# Mutating a minibinder against a MafI family immunity protein

The binder covers a mostly helical surface of its target, a MafI family immunity protein from Pseudomonadota. Aspartates and glutamates are spread across this face, with tyrosines, leucines, an isoleucine and a histidine among them.

Target sequence: MFADRIIRFGKKFEGRLNSDLLQGALDYVAYSEENLAFEILCDHICEYDISITDEEYREAVLLILDMGLDLDEGPFKHLLGLKQ

Starting binder sequence: DDDDEVDELVEEFLEVIEEVAESGDDDSLEEKLEEIAERITDPKQKEIFERHAAVMVAAVRRMKPLQGGERFKRMILRRAKRVAKRLRKKMKQ

Structure prediction before any mutation:
């Protein structure tokens, strides 16, 4: 349901996030673990302080809300601070 | 009661991963997780556990050469807690 959106979002980080870490997160989409994939991807983005654009932040928030995740939880609450 | 058995299995999973995160020694990781899986009698639960355990082993091995000790510990423990939450949910269905 969210697989294509998560993969498209994740691919934006090629070159900014280590490719092994990126693929490790996106592998969960193939196992029907979309929530886990997206949570791990955001964990990596936050762990490495990767700067994100306004558009990327809005895309992440829409995914979070559409997937029924909590913006105040773990990696999601820290994404705003990474926005340029 | 069946939920209690799942909770115990997931706590054992977490203990194994926590030991690896603290020590950095993943030599016995697969074997220890296989020992937990062998005690699971329900084939659906066993398949779910084995699949997530295999992915966690791959994550440990992928991250270990890339990360310093404290970052490795933090990332692995954070991932293990997320995987444990999913294991509880899927195995209690």
């Amino acid at each position: 349901m969210f697989a294509d959106r998560i993969i498209r979002f994740g691919k934006k980080f090629e070159g900014r996030l280590n490719s092994d870490l990126l693929q490790g997160a996106l592998d969960y989409v193939a196992y029907s673990e979309e929530n886990l994939a997206f949570e791990i991807l955001c964990d990596h983005i936050c762990e490495y302080d990767i700067s994100i654009t306004d558009e990327e932040y809005r895309e992440a928030v829409l995914l979070i809300l559409d997937m029924g995740l909590d913006l105040d939880e773990g990696p999601f609450k820290h994404l705003l601070g990474l926005k340029q | 009661d069946d939920d209690d058995e799942v909770d115990e299995l997931v706590e054992e999973f977490l203990e194994v991963i926590e030991e690896v995160a603290e020590s950095g020694d993943d030599d016995s990781l697969e074997e220890k997780l296989e020992e937990i899986a062998e005690r699971i009698t329900d084939p659906k639960q066993k398949e779910i556990f084995e699949r997530h355990a295999a992915v966690m082993v791959a994550a440990v091995r992928r991250m270990k050469p890339l990360q310093g000790g404290e970052r490795f510990k933090r990332m692995i423990l954070r991932r293990a807690k997320r995987v444990a939450k999913r294991l509880r949910k899927k195995m209690k269905q």

The 93-residue minibinder meets this surface with helix 3, helix 4 and the loop between them. All structures and outcomes here come from computational prediction and assessment of the interface, not from measurement. Each trial mutates the best design so far, called the template, and is compared with it.

## Trial 1: R62K, M63V and R74K

Do R62K, M63V and R74K give this binder better predicted affinity than the template has?

No, predicted affinity is poorer. On helix 3, K62 still lies against target D20 but loses arginine's contact with target G24 and salt bridge to target D27. The shorter V63 only grazes target L21, and on helix 4, K74 fails to keep the salt bridge to target E47. Binder M75 also loses contact with target L21. A few gains elsewhere do not compensate, and no single mutation can be blamed. The starting design remains the template.

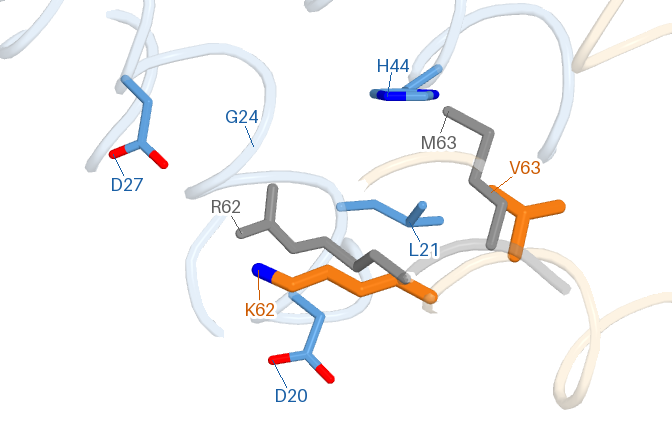
R62K and M63V near target D20, L21 and D27, with old side chains gray, new ones orange and target residues blue. Throughout, dashed lines are the polar contacts of just the one model drawn; the discussion ignores those that don't recur across predictions.

## Trial 2: M75Q

With M75Q, is the binder expected to hold the target more firmly?

No, less firmly in the prediction. Binder M75, on helix 4, rests against target L21, E47 and Y48. Glutamine keeps only the E47 contact, and binder M63 also parts from target L21. Glutamine is about as long as methionine, so its polar amide is the likely misfit beside a leucine and an aromatic ring.

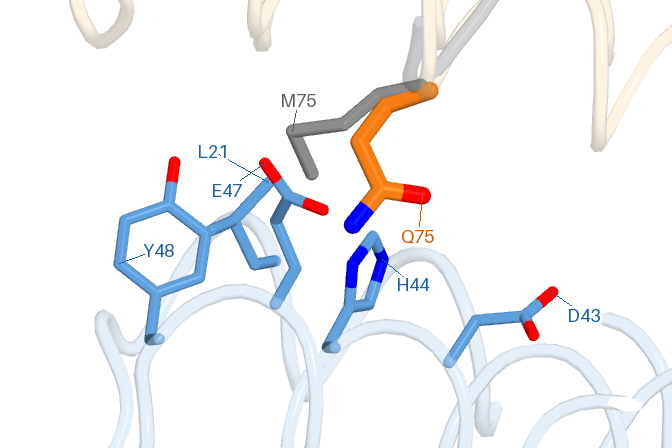
M75Q among target L21, H44, E47 and Y48.

## Trial 3: R62T

Is the R62T variant predicted to bind less or more avidly than the template?

About equally avidly, as modelled. Threonine at this helix 3 position stays against target D20 but gives up the contact with target G24 and the salt bridge to target D27, while binder R86 picks up target L36. That salt bridge appears dispensable, but with no improvement the mutation is not kept.

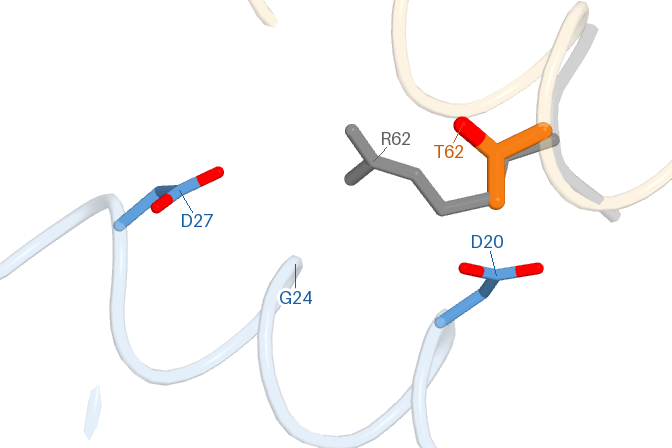
R62T beside target D20, G24 and D27.

## Trial 4: M75G

Should I prioritize M75G when choosing which binders to make?

No, predicted binding falls. Glycine removes the side chain that spans target L21, E47 and Y48. The variant cannot be placed reliably on the target, so its contacts are unknown. Lost nonpolar packing would fit both this result and M75Q, and glycine may also destabilize helix 4.

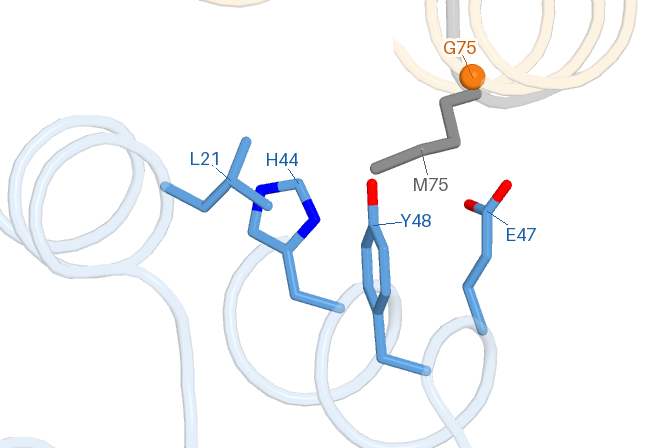
M75G with target L21, H44, E47 and Y48.

## Trial 5: R71W

Could R71W cost the binder some of its modelled grip?

Yes, the predicted grip loosens greatly. Binder R71, early in helix 4, lies along target E47 and Y48 and forms a salt bridge with the glutamate. Tryptophan is rigid, bulky and uncharged, so lost charge pairing and poor fit are both plausible causes. The modelled complex is too uncertain to tell them apart.

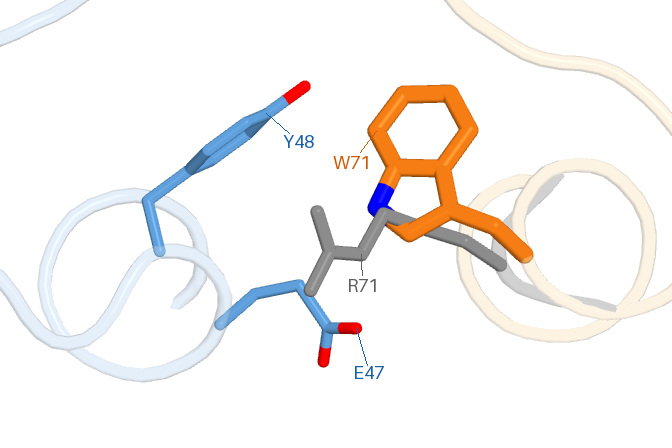
R71W next to target E47 and Y48.

## Trial 6: R86D

What does R86D do to the computed strength of the complex?

It is predicted to weaken it. Binder R86, toward the far end of helix 4, touches target E33 and pairs with its charge. No trustworthy arrangement emerges for the variant, but a short, negative aspartate would probably repel that glutamate.

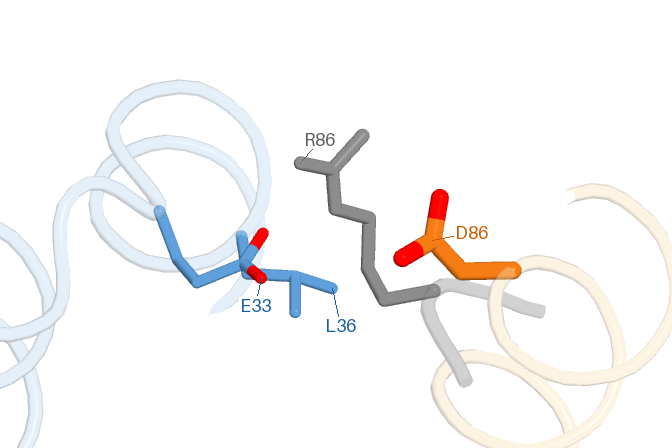
R86D near target E33 and L36.

## Trial 7: R74A

Does R74A improve on the template's predicted affinity?

No, computed affinity is poorer. Binder R74, on helix 4, forms a salt bridge with target E47, which alanine cannot make. The variant's placement is uncertain, but the result suggests that this arginine matters even though binder R71 and R78 pair with the same glutamate.

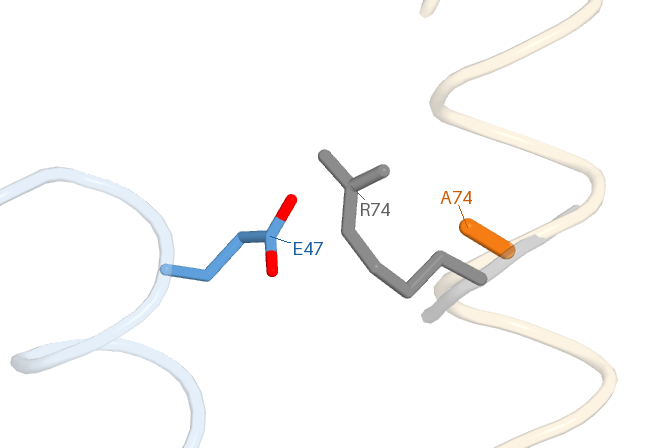
R74A beside target E47.

## Trial 8: Q67F, R71Y and R79F

Would Q67F, R71Y and R79F together make the modelled binder hold on more firmly?

No, it is predicted to hold far less firmly. In the template, binder Q67 in the loop hydrogen-bonds to target Y48. On helix 4, R71 pairs with target E47, while R79 leans on target I40 and hydrogen-bonds to target H44. The aromatic replacements lack the groups for most of this polar bonding, which may explain the drop. Their separate effects are unknown, and there is no dependable structure to inspect.

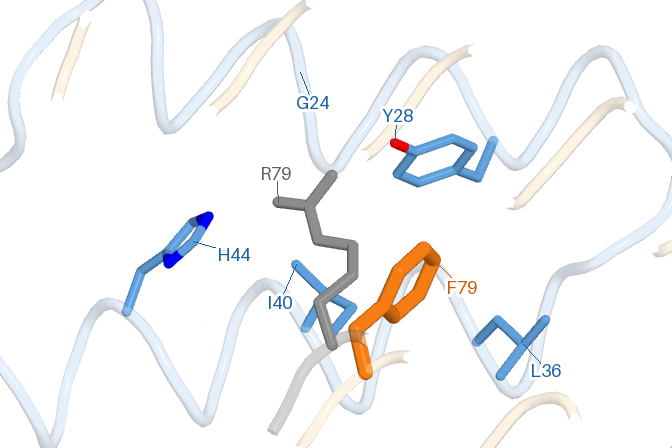
R79F among target Y28, L36, I40 and H44.

## Trial 9: V83M

Is the V83M variant expected to bind less or more avidly than the template?

Far less avidly, by prediction. Binder V83, on helix 4, only brushes target Y28 and L36. With methionine, no convincing bound arrangement is found. The longer side chain may crowd the interface, since light contact does not necessarily mean spare room.

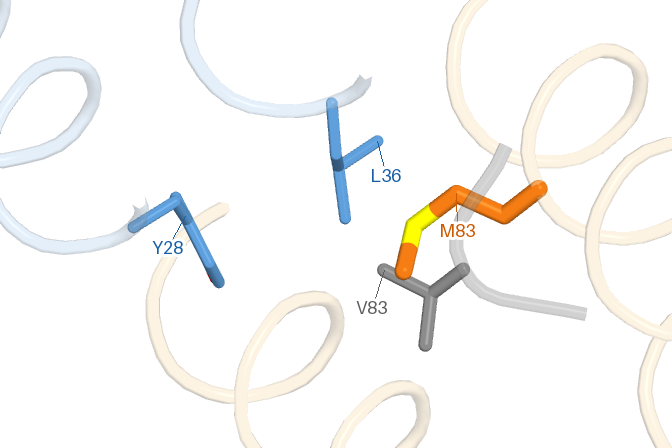
V83M near target Y28 and L36.

## Trial 10: R74Q

Should R74Q be high on my list of binders to make?

No, binding is expected to fall. Glutamine can form hydrogen bonds but cannot replace the salt bridge from binder R74 to target E47. Its actual contacts are unresolved. Together with R74A, this suggests that the helix 4 position needs more than a neutral side chain. The template is still the starting design.

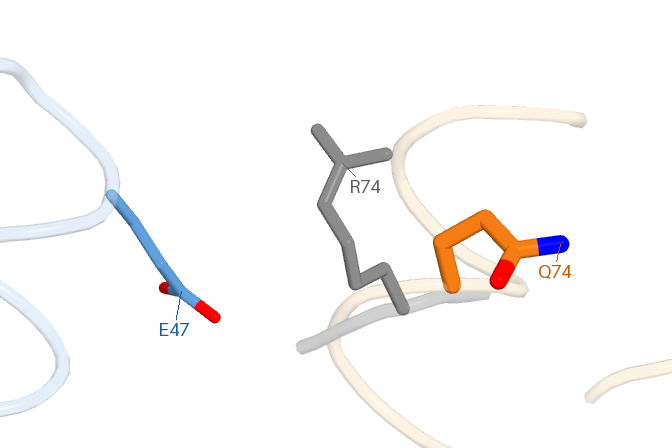
R74Q beside target E47.

## Trial 11: V55L

Could V55L cost the binder some of its predicted grip?

No, the modelled grip tightens greatly. Binder V55, on helix 3, sits against target Y28 and Y31, and leucine keeps the same partners. Its extra carbon and longer reach probably fit these aromatic rings more snugly. New packing also appears elsewhere: binder H52 against target E33, binder M75 against target H44, and binder R86 against target L36. The whole binder may therefore be seated better. The V55L variant becomes the template.

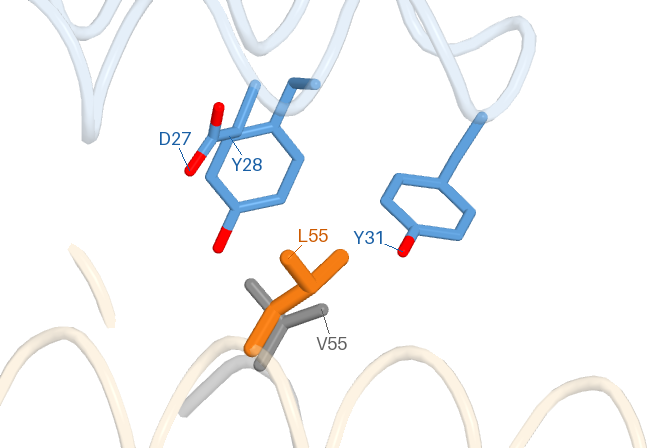
V55L with target D27, Y28 and Y31.

## Trial 12: E5D, R51N and K90R

What do E5D, R51N and K90R do to the modelled strength of the complex?

They are predicted to strengthen it. Binder position 5, on helix 1, makes no lasting target contact before or after, and position 51, on helix 3, touches target Y31 either way. On helix 4, R90 retains lysine's salt bridge to target E33 and adds a hydrogen bond to the backbone of target Y31. Binder R82 also gains contact with target L36.

Arginine's broad charged tip can serve neighboring partners at once, making K90R a plausible contributor, though no variant isolates it. All three mutations join V55L in the template.

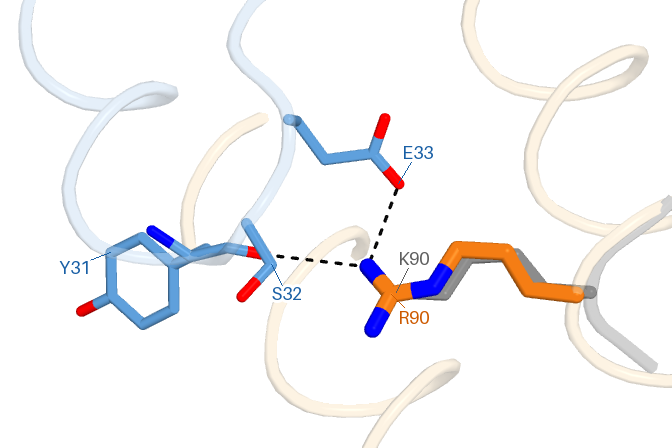
K90R near target Y31, S32 and E33.

## Trial 13: Q67N, M75Q and I76V

Do Q67N, M75Q and I76V give better computed affinity than the template has?

No, predicted affinity is poorer. Binder N67 preserves the loop's hydrogen bond to target Y48, and position 76 on helix 4 has no consistent target contact either way. Binder Q75 stays against target E47 and Y48, even hydrogen-bonding to the tyrosine, but loses target L21 and H44. Binder M63 also leaves target L21, and binder R71 loses a hydrogen bond to the backbone of target E47. The echo of trial 2 points toward M75Q, although the other mutations may contribute.

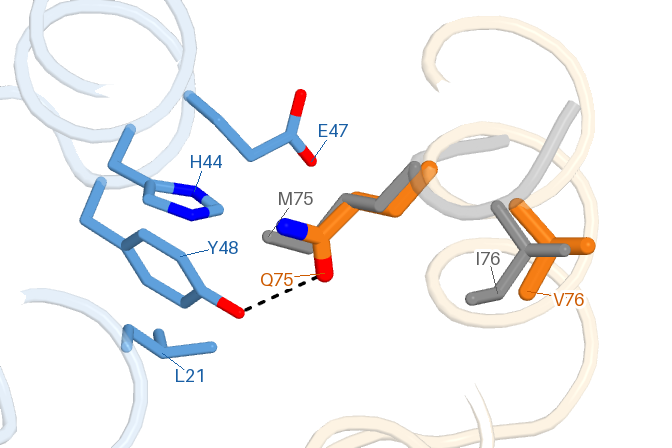
M75Q and I76V with target L21, H44, E47 and Y48.

## Trial 14: D1N, E11D and R62T

With D1N, E11D and R62T, is the binder expected to hold on more firmly?

No, the predicted hold is about as firm as before. Binder positions 1, at the chain's start, and 11, on helix 1, have no stable target partners in either form. Binder T62 again keeps target D20 and drops the salt bridge to target D27, while binder M75 slips away from target H44. Neither loss seems costly, and the template stands.

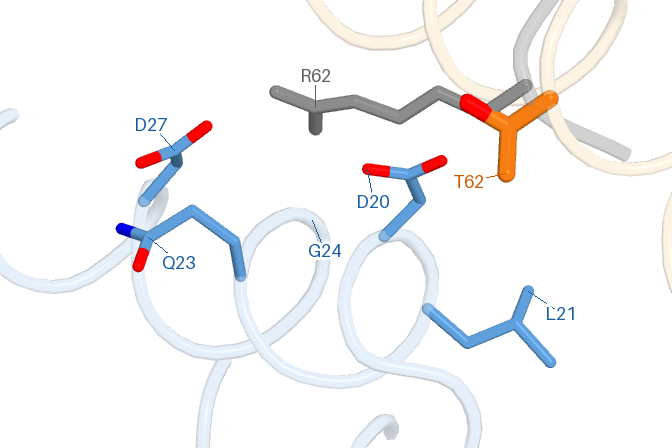
R62T near target D20, Q23, G24 and D27.

## Trial 15: R62T, Q67N and E70K

Is the variant with R62T, Q67N and E70K predicted to bind less or more avidly?

About equally avidly, as computed. Binder T62 touches target D20 and L21 without bridging to target D27, and binder N67 keeps the hydrogen bond to target Y48. Reversing the charge at position 70 on helix 4 creates no steady contact. Binder M75 and R82 lose packing against target H44 and D43, respectively. The shorter loop amide appears adequate, but none of these mutations is kept.

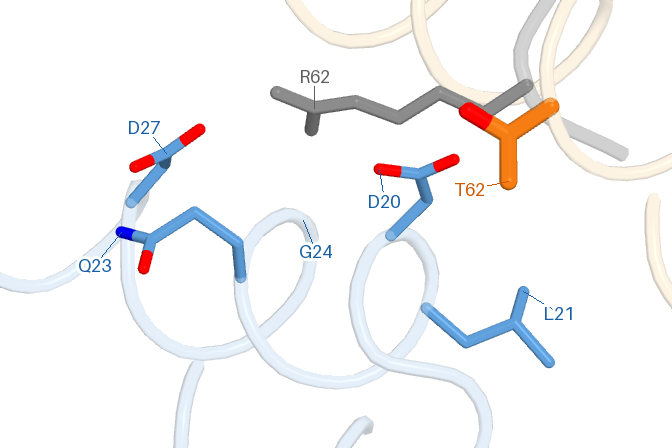
R62T with target D20, L21 and D27.

## Trial 16: R62N

Should I give R62N priority among the binders to make?

There is no particular reason to, as predicted binding is about unchanged. Like threonine, asparagine stays against target D20 and forgoes the salt bridge to target D27. Binder R82 shifts its packing from target D43 to E39, binder R78 loses its salt bridge to target D43, and binder M75 loses target H44. Position 62 again looks tolerant, and the template is retained.

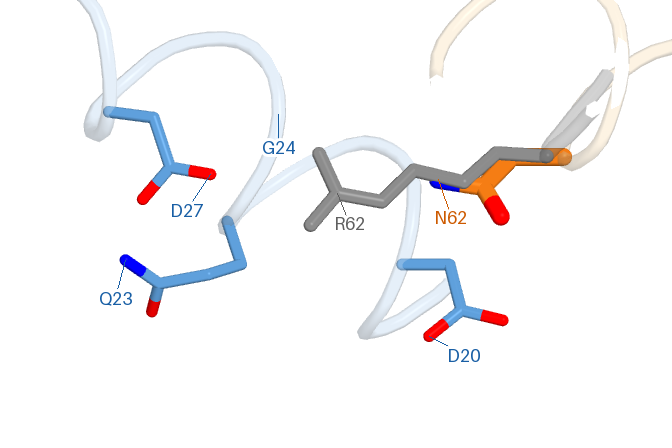
R62N beside target D20, Q23, G24 and D27.

## The resulting design

The best design carries E5D, R51N, V55L and K90R. It is predicted to bind far better than the starting design, and its interface is modelled with confidence.

Final binder sequence: DDDDDVDELVEEFLEVIEEVAESGDDDSLEEKLEEIAERITDPKQKEIFENHAALMVAAVRRMKPLQGGERFKRMILRRAKRVAKRLRKRMKQ

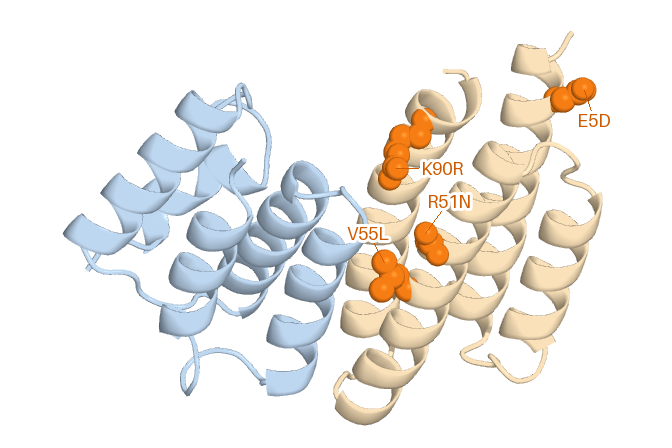
The final complex, with the target pale blue, the binder pale orange and the side chains that differ from the start as orange spheres.

## What does this target want from a binder?

The predictions favor well-fitted nonpolar side chains against the target's tyrosines and L21. Leucine at binder position 55, against target Y28 and Y31, gives the clearest gain. Methionine at binder position 75, reaching target L21 and Y48, fares better than glutamine or glycine.

They also favor arginines along helix 4, facing the target's acids: binder R71 and R74 at target E47, and binder R86 and probably R90 at target E33. Binder R78, R79 and R82 engage the area around target D43 and H44, though none is tested alone. Binder position 62 tolerates threonine or asparagine, and either glutamine or asparagine at position 67 can hydrogen-bond to target Y48.

The predictions argue against tryptophan at binder position 71, aromatics placed together at 67, 71 and 79, neutral residues at 74, an acid at 86, and enlarging V83 to methionine.